Side-chain recognition between a helical minibinder and a bacterial PilT domain protein

The target was a bacterial PilT protein domain-containing protein, possibly a single domain of a longer chain.

Target sequence: MGRTEQPRLVHLDTHVVIWLYEGRDEQFSPAARAYIERGPCCISPMVRLELQYLYEVGRNDLDAETVLTALRQIMDLGIARADFDAVVQSALLLTWTRDAFDRLIAANAQHDGALLVTRDQRIREHFAGAVW

Starting binder: MSSRRRRRRRRERELQEEIKRKQDELFEEFQAEHGGDKSLSVILEFNRKIYDVTLEVLREARDRDRDRDRDRRRDRRR

Co-folded model of the target and the binder:
């Protein structure tokens, strides 16, 4: 009955999380909005790490915990729980990128059998689960 | 750890707590106004409000630090 209507898990990349937190409605395509609204949504722990990195290098004004705490108060956003070594092993096969954040974020979505909402063109060109 | 570095860490922690308090206040107002069911459009409008307030808090904190630095330099010249 509900199997054909069960929504797939949706992973969000770091920029999508930032745009959600900042309320940047204009950044989202209609498809990205539909996937996020339908959910369920989650992020790789690597997204948490990248948010912190961006804060530390001065590209974001707020640290990862401030962003995620606020966002999780208003929307249902999970943190992916897959075994980290298993995600890394999956990432070894994604040779189309050398960016460690992109690689592990895509691998975590793949490992979870999830879609990945991302506007990044390289990810969209090479990762079948990428949607925008 | 130097006393200067310890004071900077304390100020940074206090700033994060101020941001958290402001966010919590807005979230409570949002829940009172909209209840539990929220479309993405409503979430984004609310998040924009939180973000704008947070940027204001950050700007005010930077102004306070700039004023302190200017005061410290004047005191050193005396």
């Amino acid at each position: 009955m509900g199997r054909t209507e069960q929504p797939r898990l949706v992973h969000l990349d770091t920029h999508v999380v930032i745009w959600l937190y900042e309320g940047r409605d204009e950044q989202f395509s209609p498809a990205a909005r539909a996937y996020i609204e339908r959910g369920p949504c989650c992020i790789s722990p690597m997204v948490r790490l990248e948010l912190q990195y961006l804060y530390e290098v001065g590209r974001n004004d707020l640290d990862a915990e401030t962003v995620l705490t606020a966002l999780r108060q208003i929307m249902d956003l999970g943190i992916a729980r897959a075994d980290f070594d298993a995600v890394v092993q999956s990432a070894l096969l994604l040779t189309w990128t050398r960016d460690a954040f992109d690689r592990l974020i895509a691998a975590n979505a793949q490992h979870d059998g999830a879609l990945l909402v991302t506007r990044d063109q390289r990810i969209r060109e090479h990762f079948a689960g990428a949607v925008w | 750890m130097s006393s200067r570095r310890r004071r900077r860490r304390r100020r940074e922690r206090e700033l994060q707590e101020e941001i958290k308090r402001k966010q919590d206040e807005l979230f409570e107002e949002f829940q009172a106004e909209h209840g539990g069911d929220k479309s993405l459009s409503v979430i984004l409008e609310f998040n924009r409000k939180i973000y704008d307030v947070t940027l204001e808090v950050l700007r005010e904190a930077r102004d306070r630090d700039r004023d302190r630095d200017r005061d410290r330099r004047r005191d050193r010249r005396r």

The site lay across several target helices and their adjoining loops. It combined nonpolar residues such as Leu20, Leu62 and Ile74 with the aromatic Tyr21 and charged groups such as Arg33, Glu37 and Asp61. The 78-residue binder faced it with two helices. All structures and effects on binding were computed from a model of the interface rather than measured. Every mutation was made in the binder, on the running best, which at first was the starting design.

(1) K20L+N47L changed Lys20 in the first helix, which grazed target Thr69, and Asn47 in the second, which hydrogen-bonded to the backbone of target Leu20. The mutant's predicted binding paralleled that of the running best, and it was set aside. Binder Leu20 rested on Thr69, and Leu47 lay against target Tyr21, Leu71 and Ile74. New nonpolar contact may have offset the lost hydrogen bond.

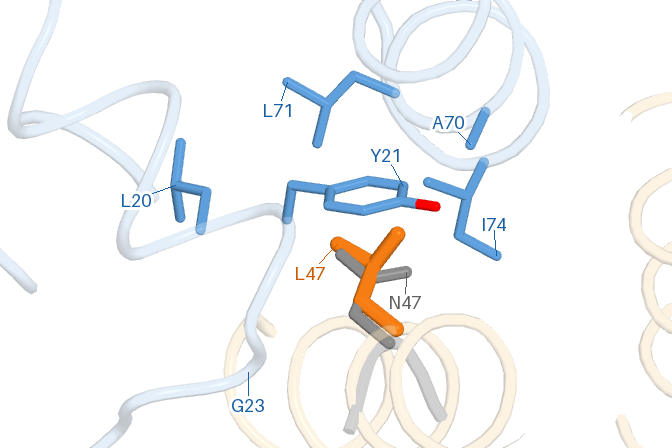
N47L near target Leu20, Tyr21, Leu71 and Ile74, with the old side chain gray, the new one orange and target residues blue. Each close-up shows one of several predicted models, with close polar atoms joined by dashes; the text counts only contacts that most of the models share.

(2) L40K+I43W altered two second-helix residues. Leu40 lay against target Arg33, Ile36 and Glu37, with a backbone hydrogen bond to Glu37, and Ile43 rested on target Ile74. Predicted binding dropped sharply, and the mutant could not be placed reliably on the target. Charge at 40 or bulk at 43 could have disrupted the fit, but the pair did not distinguish them.

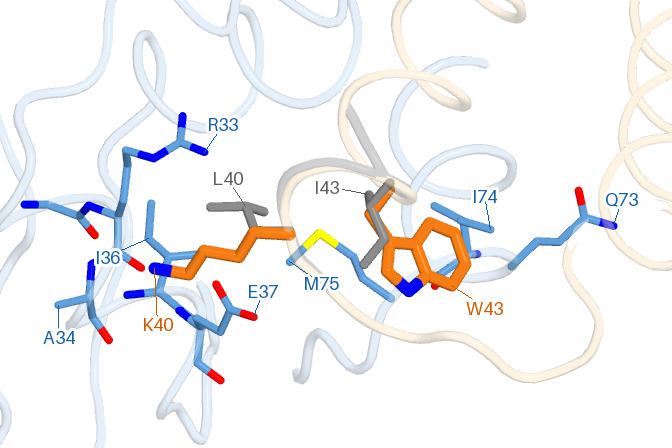
L40K+I43W laid onto the earlier design's pose, near target Arg33, Ile36, Glu37 and Ile74.

(3) T54A shortened a second-helix threonine that touched target Leu62. This form was predicted to perform better than the running best, and replaced it. Ala54 kept the Leu62 contact, while binder Ile50 settled against target Tyr21 and binder Asp24 lost its hydrogen bond to target Gln73. A small, nonpolar, helix-favoring residue probably fitted more easily here than a branched, polar one.

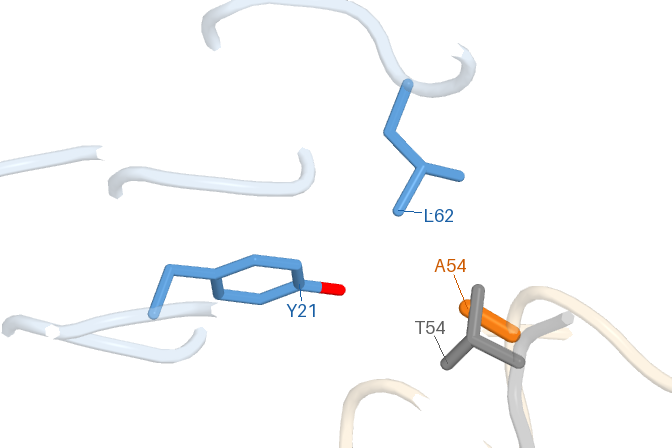
T54A beside target Tyr21 and Leu62.

(4) E12V+I50V changed first-helix Glu12, by then only brushing target Tyr55, and second-helix Ile50, which leaned on target Tyr21. The mutant's computed binding outperformed that of the running best, and both mutations were carried forward with T54A. Val12 still only brushed Tyr55, and Val50 stayed on Tyr21. Binder Asp24 regained its bond to target Gln73, while binder Phe27 left target Ala70. These small shifts did not clearly explain the gain, and neither mutation could be credited alone.

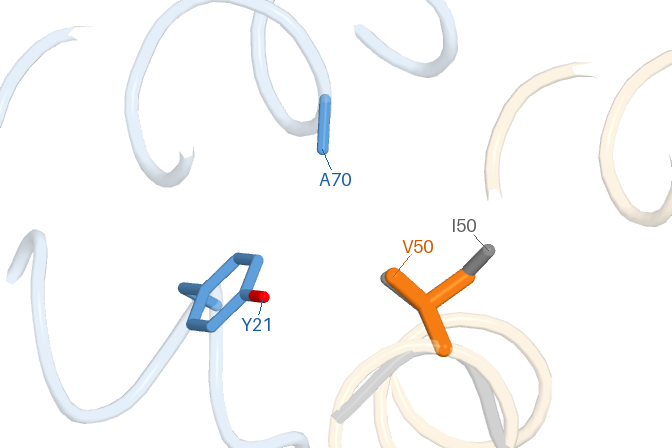
I50V beside target Tyr21 and Ala70.

(5) L26I+L44F replaced first-helix Leu26, which had no lasting target contact, and second-helix Leu44, which covered target Leu20, Gly23, Asp25 and Phe28. Modelled binding stayed level, and neither mutation was kept. Ile26 remained away from the target, and Phe44 covered the same patch, which apparently had room for a ring.

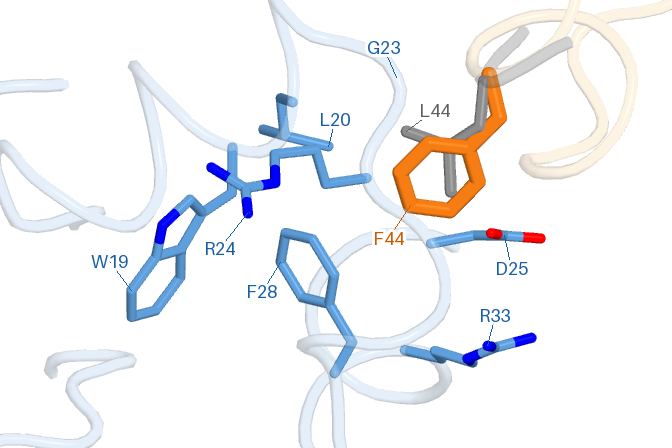
L44F among target Leu20, Gly23, Asp25 and Phe28.

(6) K38L removed the charge from a loop lysine that skimmed target Glu37 and Ile74. The leucine form was predicted to perform on a par with the running best, which stood. Leu38 made equally slight contact, suggesting that the position was too peripheral for a nonpolar side chain to bury much surface.

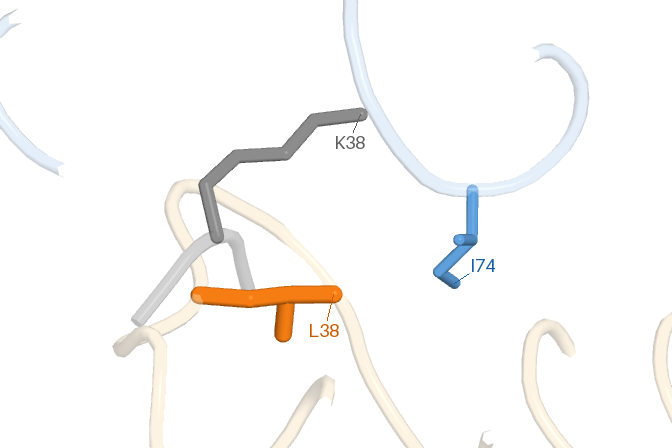
K38L near target Ile74.

(7) Q16K put a positive charge in place of a first-helix glutamine that touched and hydrogen-bonded to target Asp63. The mutant's expected binding matched that of the running best, and it was not retained. Lys16 formed salt bridges with target Asp63 and Glu65, while binder Val50 slipped off target Tyr21. Exposed ion pairs often barely repay the cost of shedding water, which may have applied here.

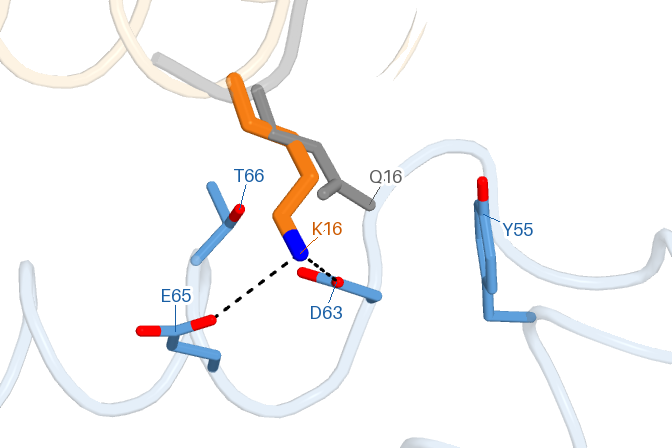
Q16K near target Asp63 and Glu65.

(8) K20L+D24A changed two first-helix residues: Lys20, at the fringe of target Thr69, and Asp24, hydrogen-bonded to target Gln73. Computed binding held steady, leaving the running best in place. Binder Leu20 again rested on Thr69, while Ala24 hardly reached Gln73. The Asp24 bond seemed dispensable, at least with the leucine present.

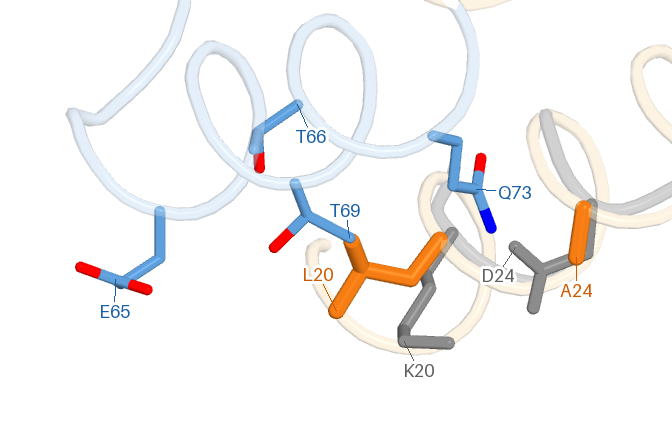
K20L+D24A opposite target Thr69 and Gln73.

(9) Q23E turned an amide into an acid at a first-helix position that hydrogen-bonded to target Tyr21. This form was predicted to perform about as well as the running best, and was not adopted. Glu23 gave up the bond and lay against target Ala70, and binder Val50 lost touch with Tyr21. Neither of those Tyr21 contacts appeared essential.

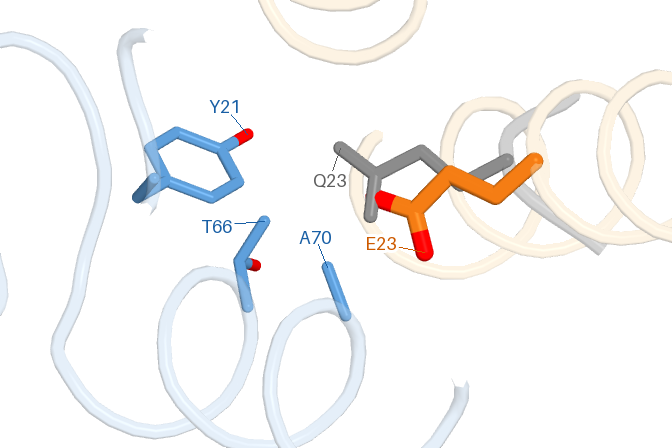
Q23E near target Tyr21 and Ala70.

(10) L44F, now alone, enlarged the leucine lying over target Leu20, Gly23, Asp25 and Phe28. The mutant's modelled binding paralleled that of the running best, so leucine stayed. Phe44 additionally reached target Arg24. Binder Arg48 escaped the like charge of Arg24, hydrogen-bonding to the backbone of target Gly23 and pairing with target Glu26. These favorable-looking contacts brought no evident gain, and the patch seemed to accept either large nonpolar residue.

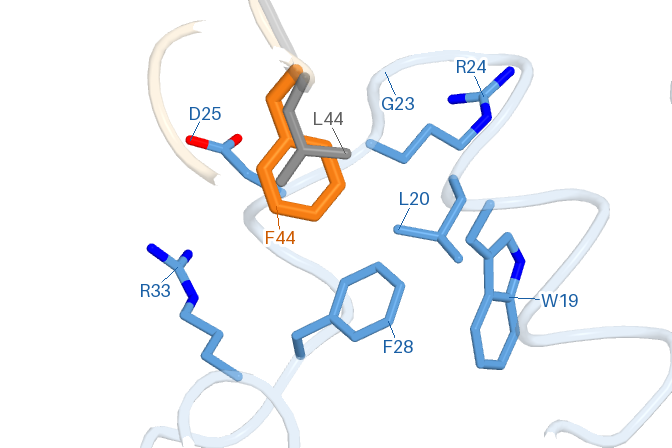
L44F with target Leu20, Gly23, Arg24, Asp25 and Phe28.

(11) I43E introduced an acid where binder Ile43 rested on target Ile74. Predicted binding fell steeply, and no dependable bound arrangement emerged. A carboxylate pressed against a hydrocarbon side chain would lose water without gaining a partner, the likely reason this position favored isoleucine.

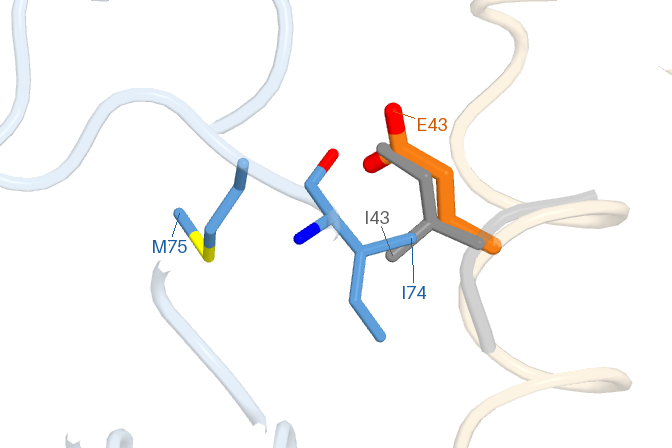
I43E near target Ile74 and Met75.

(12) L58V trimmed a second-helix leucine that lay against target Asp61 and Leu62. The valine form was computed to perform on a par with the running best, which was unchanged. Val58 scarcely reached either residue, binder Arg62 formed a salt bridge with Asp61, and binder Tyr51 lost its hydrogen bond to target Glu22. Either the leucine contributed little or the new ion pair compensated.

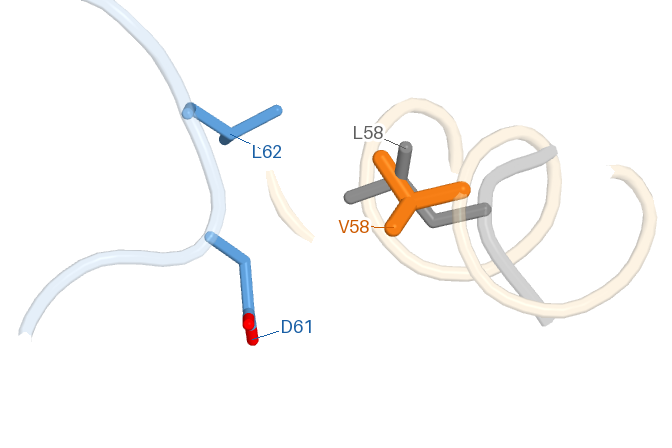
L58V beside target Asp61 and Leu62.

(13) V50A shortened the binder residue leaning on target Tyr21. The mutant's predicted binding was comparable to that of the running best, and valine was kept. Ala50 made no persistent target contact. Since both smaller residues were tolerated in place of the original isoleucine, bulk at this position seemed unnecessary.

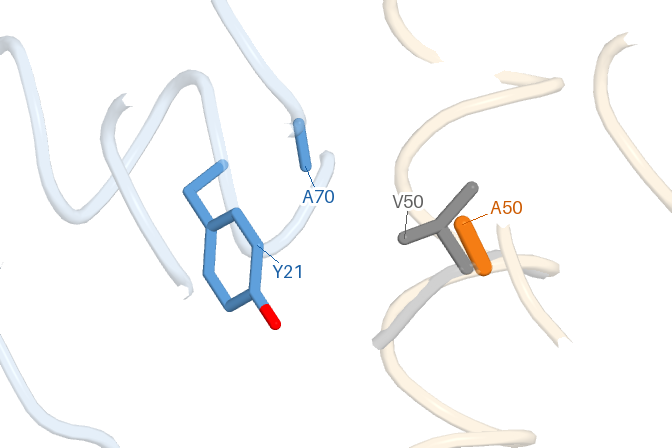
V50A near target Tyr21 and Ala70.

(14) F27N+F30V removed two first-helix rings, Phe27 from target Gln73 and Ile74, and Phe30 from Ile74. Expected binding dropped greatly, and the mutant was discarded. Asn27 made only glancing contact, and Val30 made none that lasted. Stripping nonpolar cover from Ile74 was the probable cause, although the share of each mutation was unresolved.

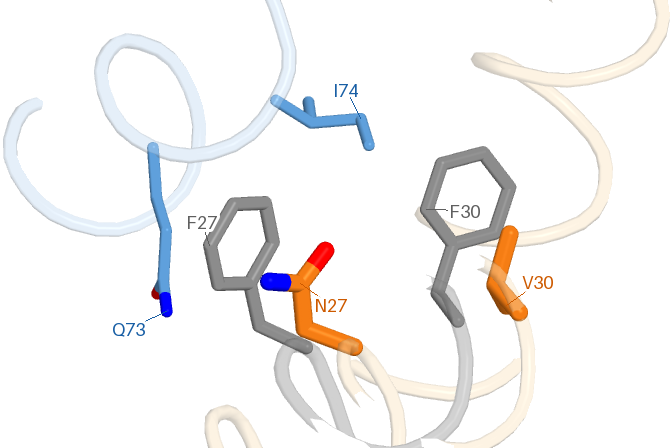
F27N+F30V opposite target Gln73 and Ile74.

(15) F27V changed only the ring lying on target Gln73 and Ile74. This form was predicted to perform much like the running best, and did not displace it. Val27 kept both contacts, although binder Phe30 drew away from Ile74, and binder Gln31 gained a hydrogen bond to the Gln73 backbone. Position 27 therefore did not seem to need a ring. The preceding loss may have come from the polar asparagine, the shortening at 30, or both.

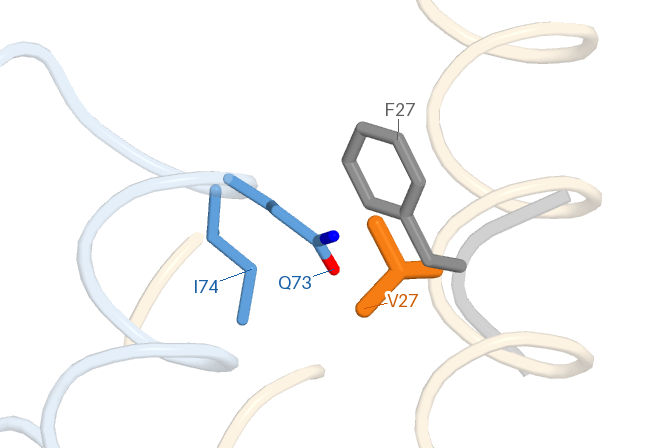
F27V opposite target Gln73 and Ile74.

(16) A54E placed an acid where binder Ala54 touched target Leu62. The mutant's modelled binding fell far below that of the running best. Glu54 still touched Leu62 and hydrogen-bonded to target Tyr21, but it approached the like charge of target Asp61. Binder Gln16, Gln23 and Asp24 also lost their hydrogen bonds to the target. Repulsion and crowding were plausible causes, consistent with the earlier preference for alanine over threonine.

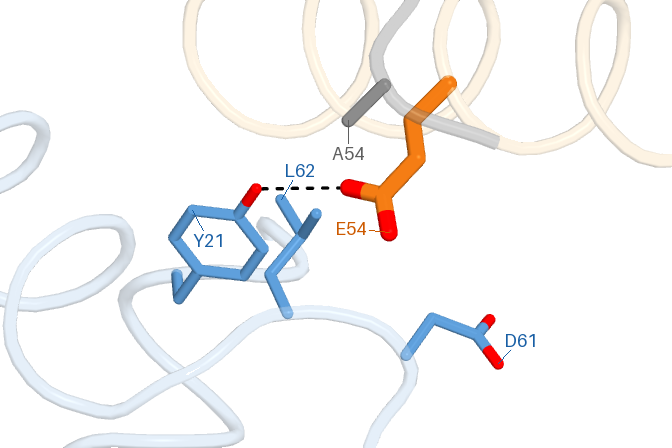
A54E among target Tyr21, Asp61 and Leu62.

(17) L40I exchanged binder Leu40, which lay against target Arg33, Ile36 and Glu37, for its isomer. Computed binding stayed level, and leucine was retained. Ile40 no longer touched Ile36 but kept the other contacts and the backbone hydrogen bond to Glu37. The exact branching of this nonpolar side chain appeared to matter little.

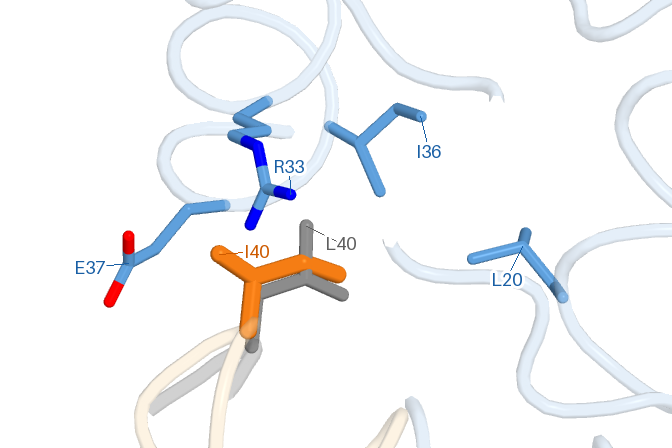
L40I beside target Arg33, Ile36 and Glu37.

(18) L40K put a lysine in that same seat against target Arg33, Ile36 and Glu37. This form was predicted to perform far worse than the running best, and its position on the target was uncertain. Despite the nearby Glu37, lysine probably suited neither the nonpolar contact nor the positive charge of Arg33. This mutation alone could have accounted for the loss in mutant 2, leaving the effect of I43W unknown.

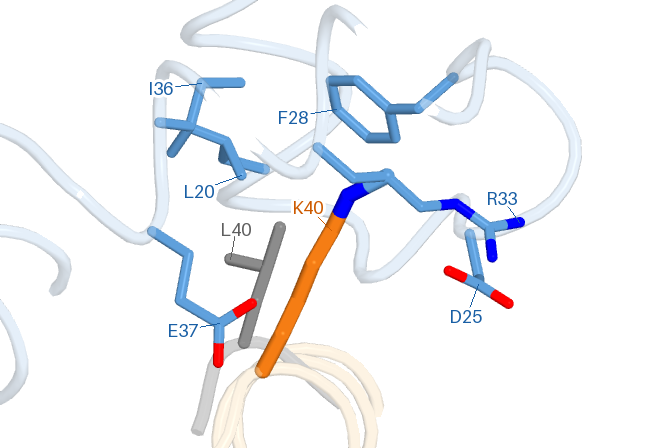
L40K near target Arg33, Ile36 and Glu37.

The best design overall was mutant 4, carrying E12V+I50V+T54A. Its interface was modelled with confidence, and its predicted binding was far better than that of the starting design.

Final binder: MSSRRRRRRRRVRELQEEIKRKQDELFEEFQAEHGGDKSLSVILEFNRKVYDVALEVLREARDRDRDRDRDRRRDRRR

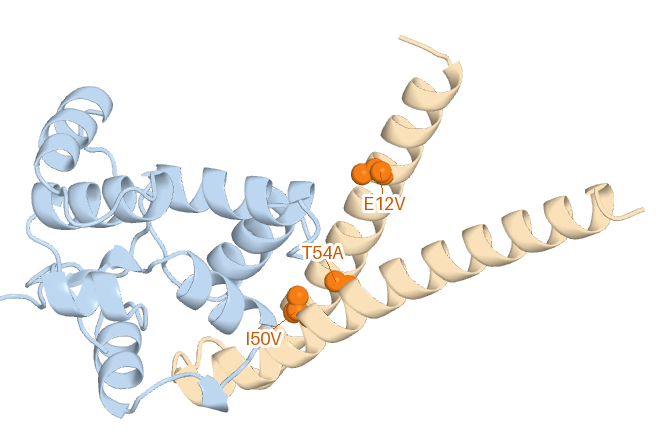
The final complex, with the target pale blue, the binder pale orange and the side chains that differ from the start as orange spheres.

The predictions favored a binder built on nonpolar contact. Target Ile74 was best covered by isoleucine at binder position 43, together with phenylalanine or valine at 27 and with Phe30 retained. Position 40 suited leucine or isoleucine against target Arg33 and Glu37, and position 44 accepted leucine or phenylalanine over target Leu20 and Phe28. Facing target Leu62, position 54 did best with alanine. Valines at 12 and 50 helped as a pair, and alanine also served at 50. Binder Ser41, Phe46, Tyr51 and Leu55 contacted the target but were never varied.

Added salt bridges and extra nonpolar contact at the margins brought no clear predicted benefit, and several side-chain hydrogen bonds proved replaceable in the models. The changes to avoid were lysine at 40, glutamate at 43 or 54, and the joint replacement of Phe27 and Phe30 by asparagine and valine.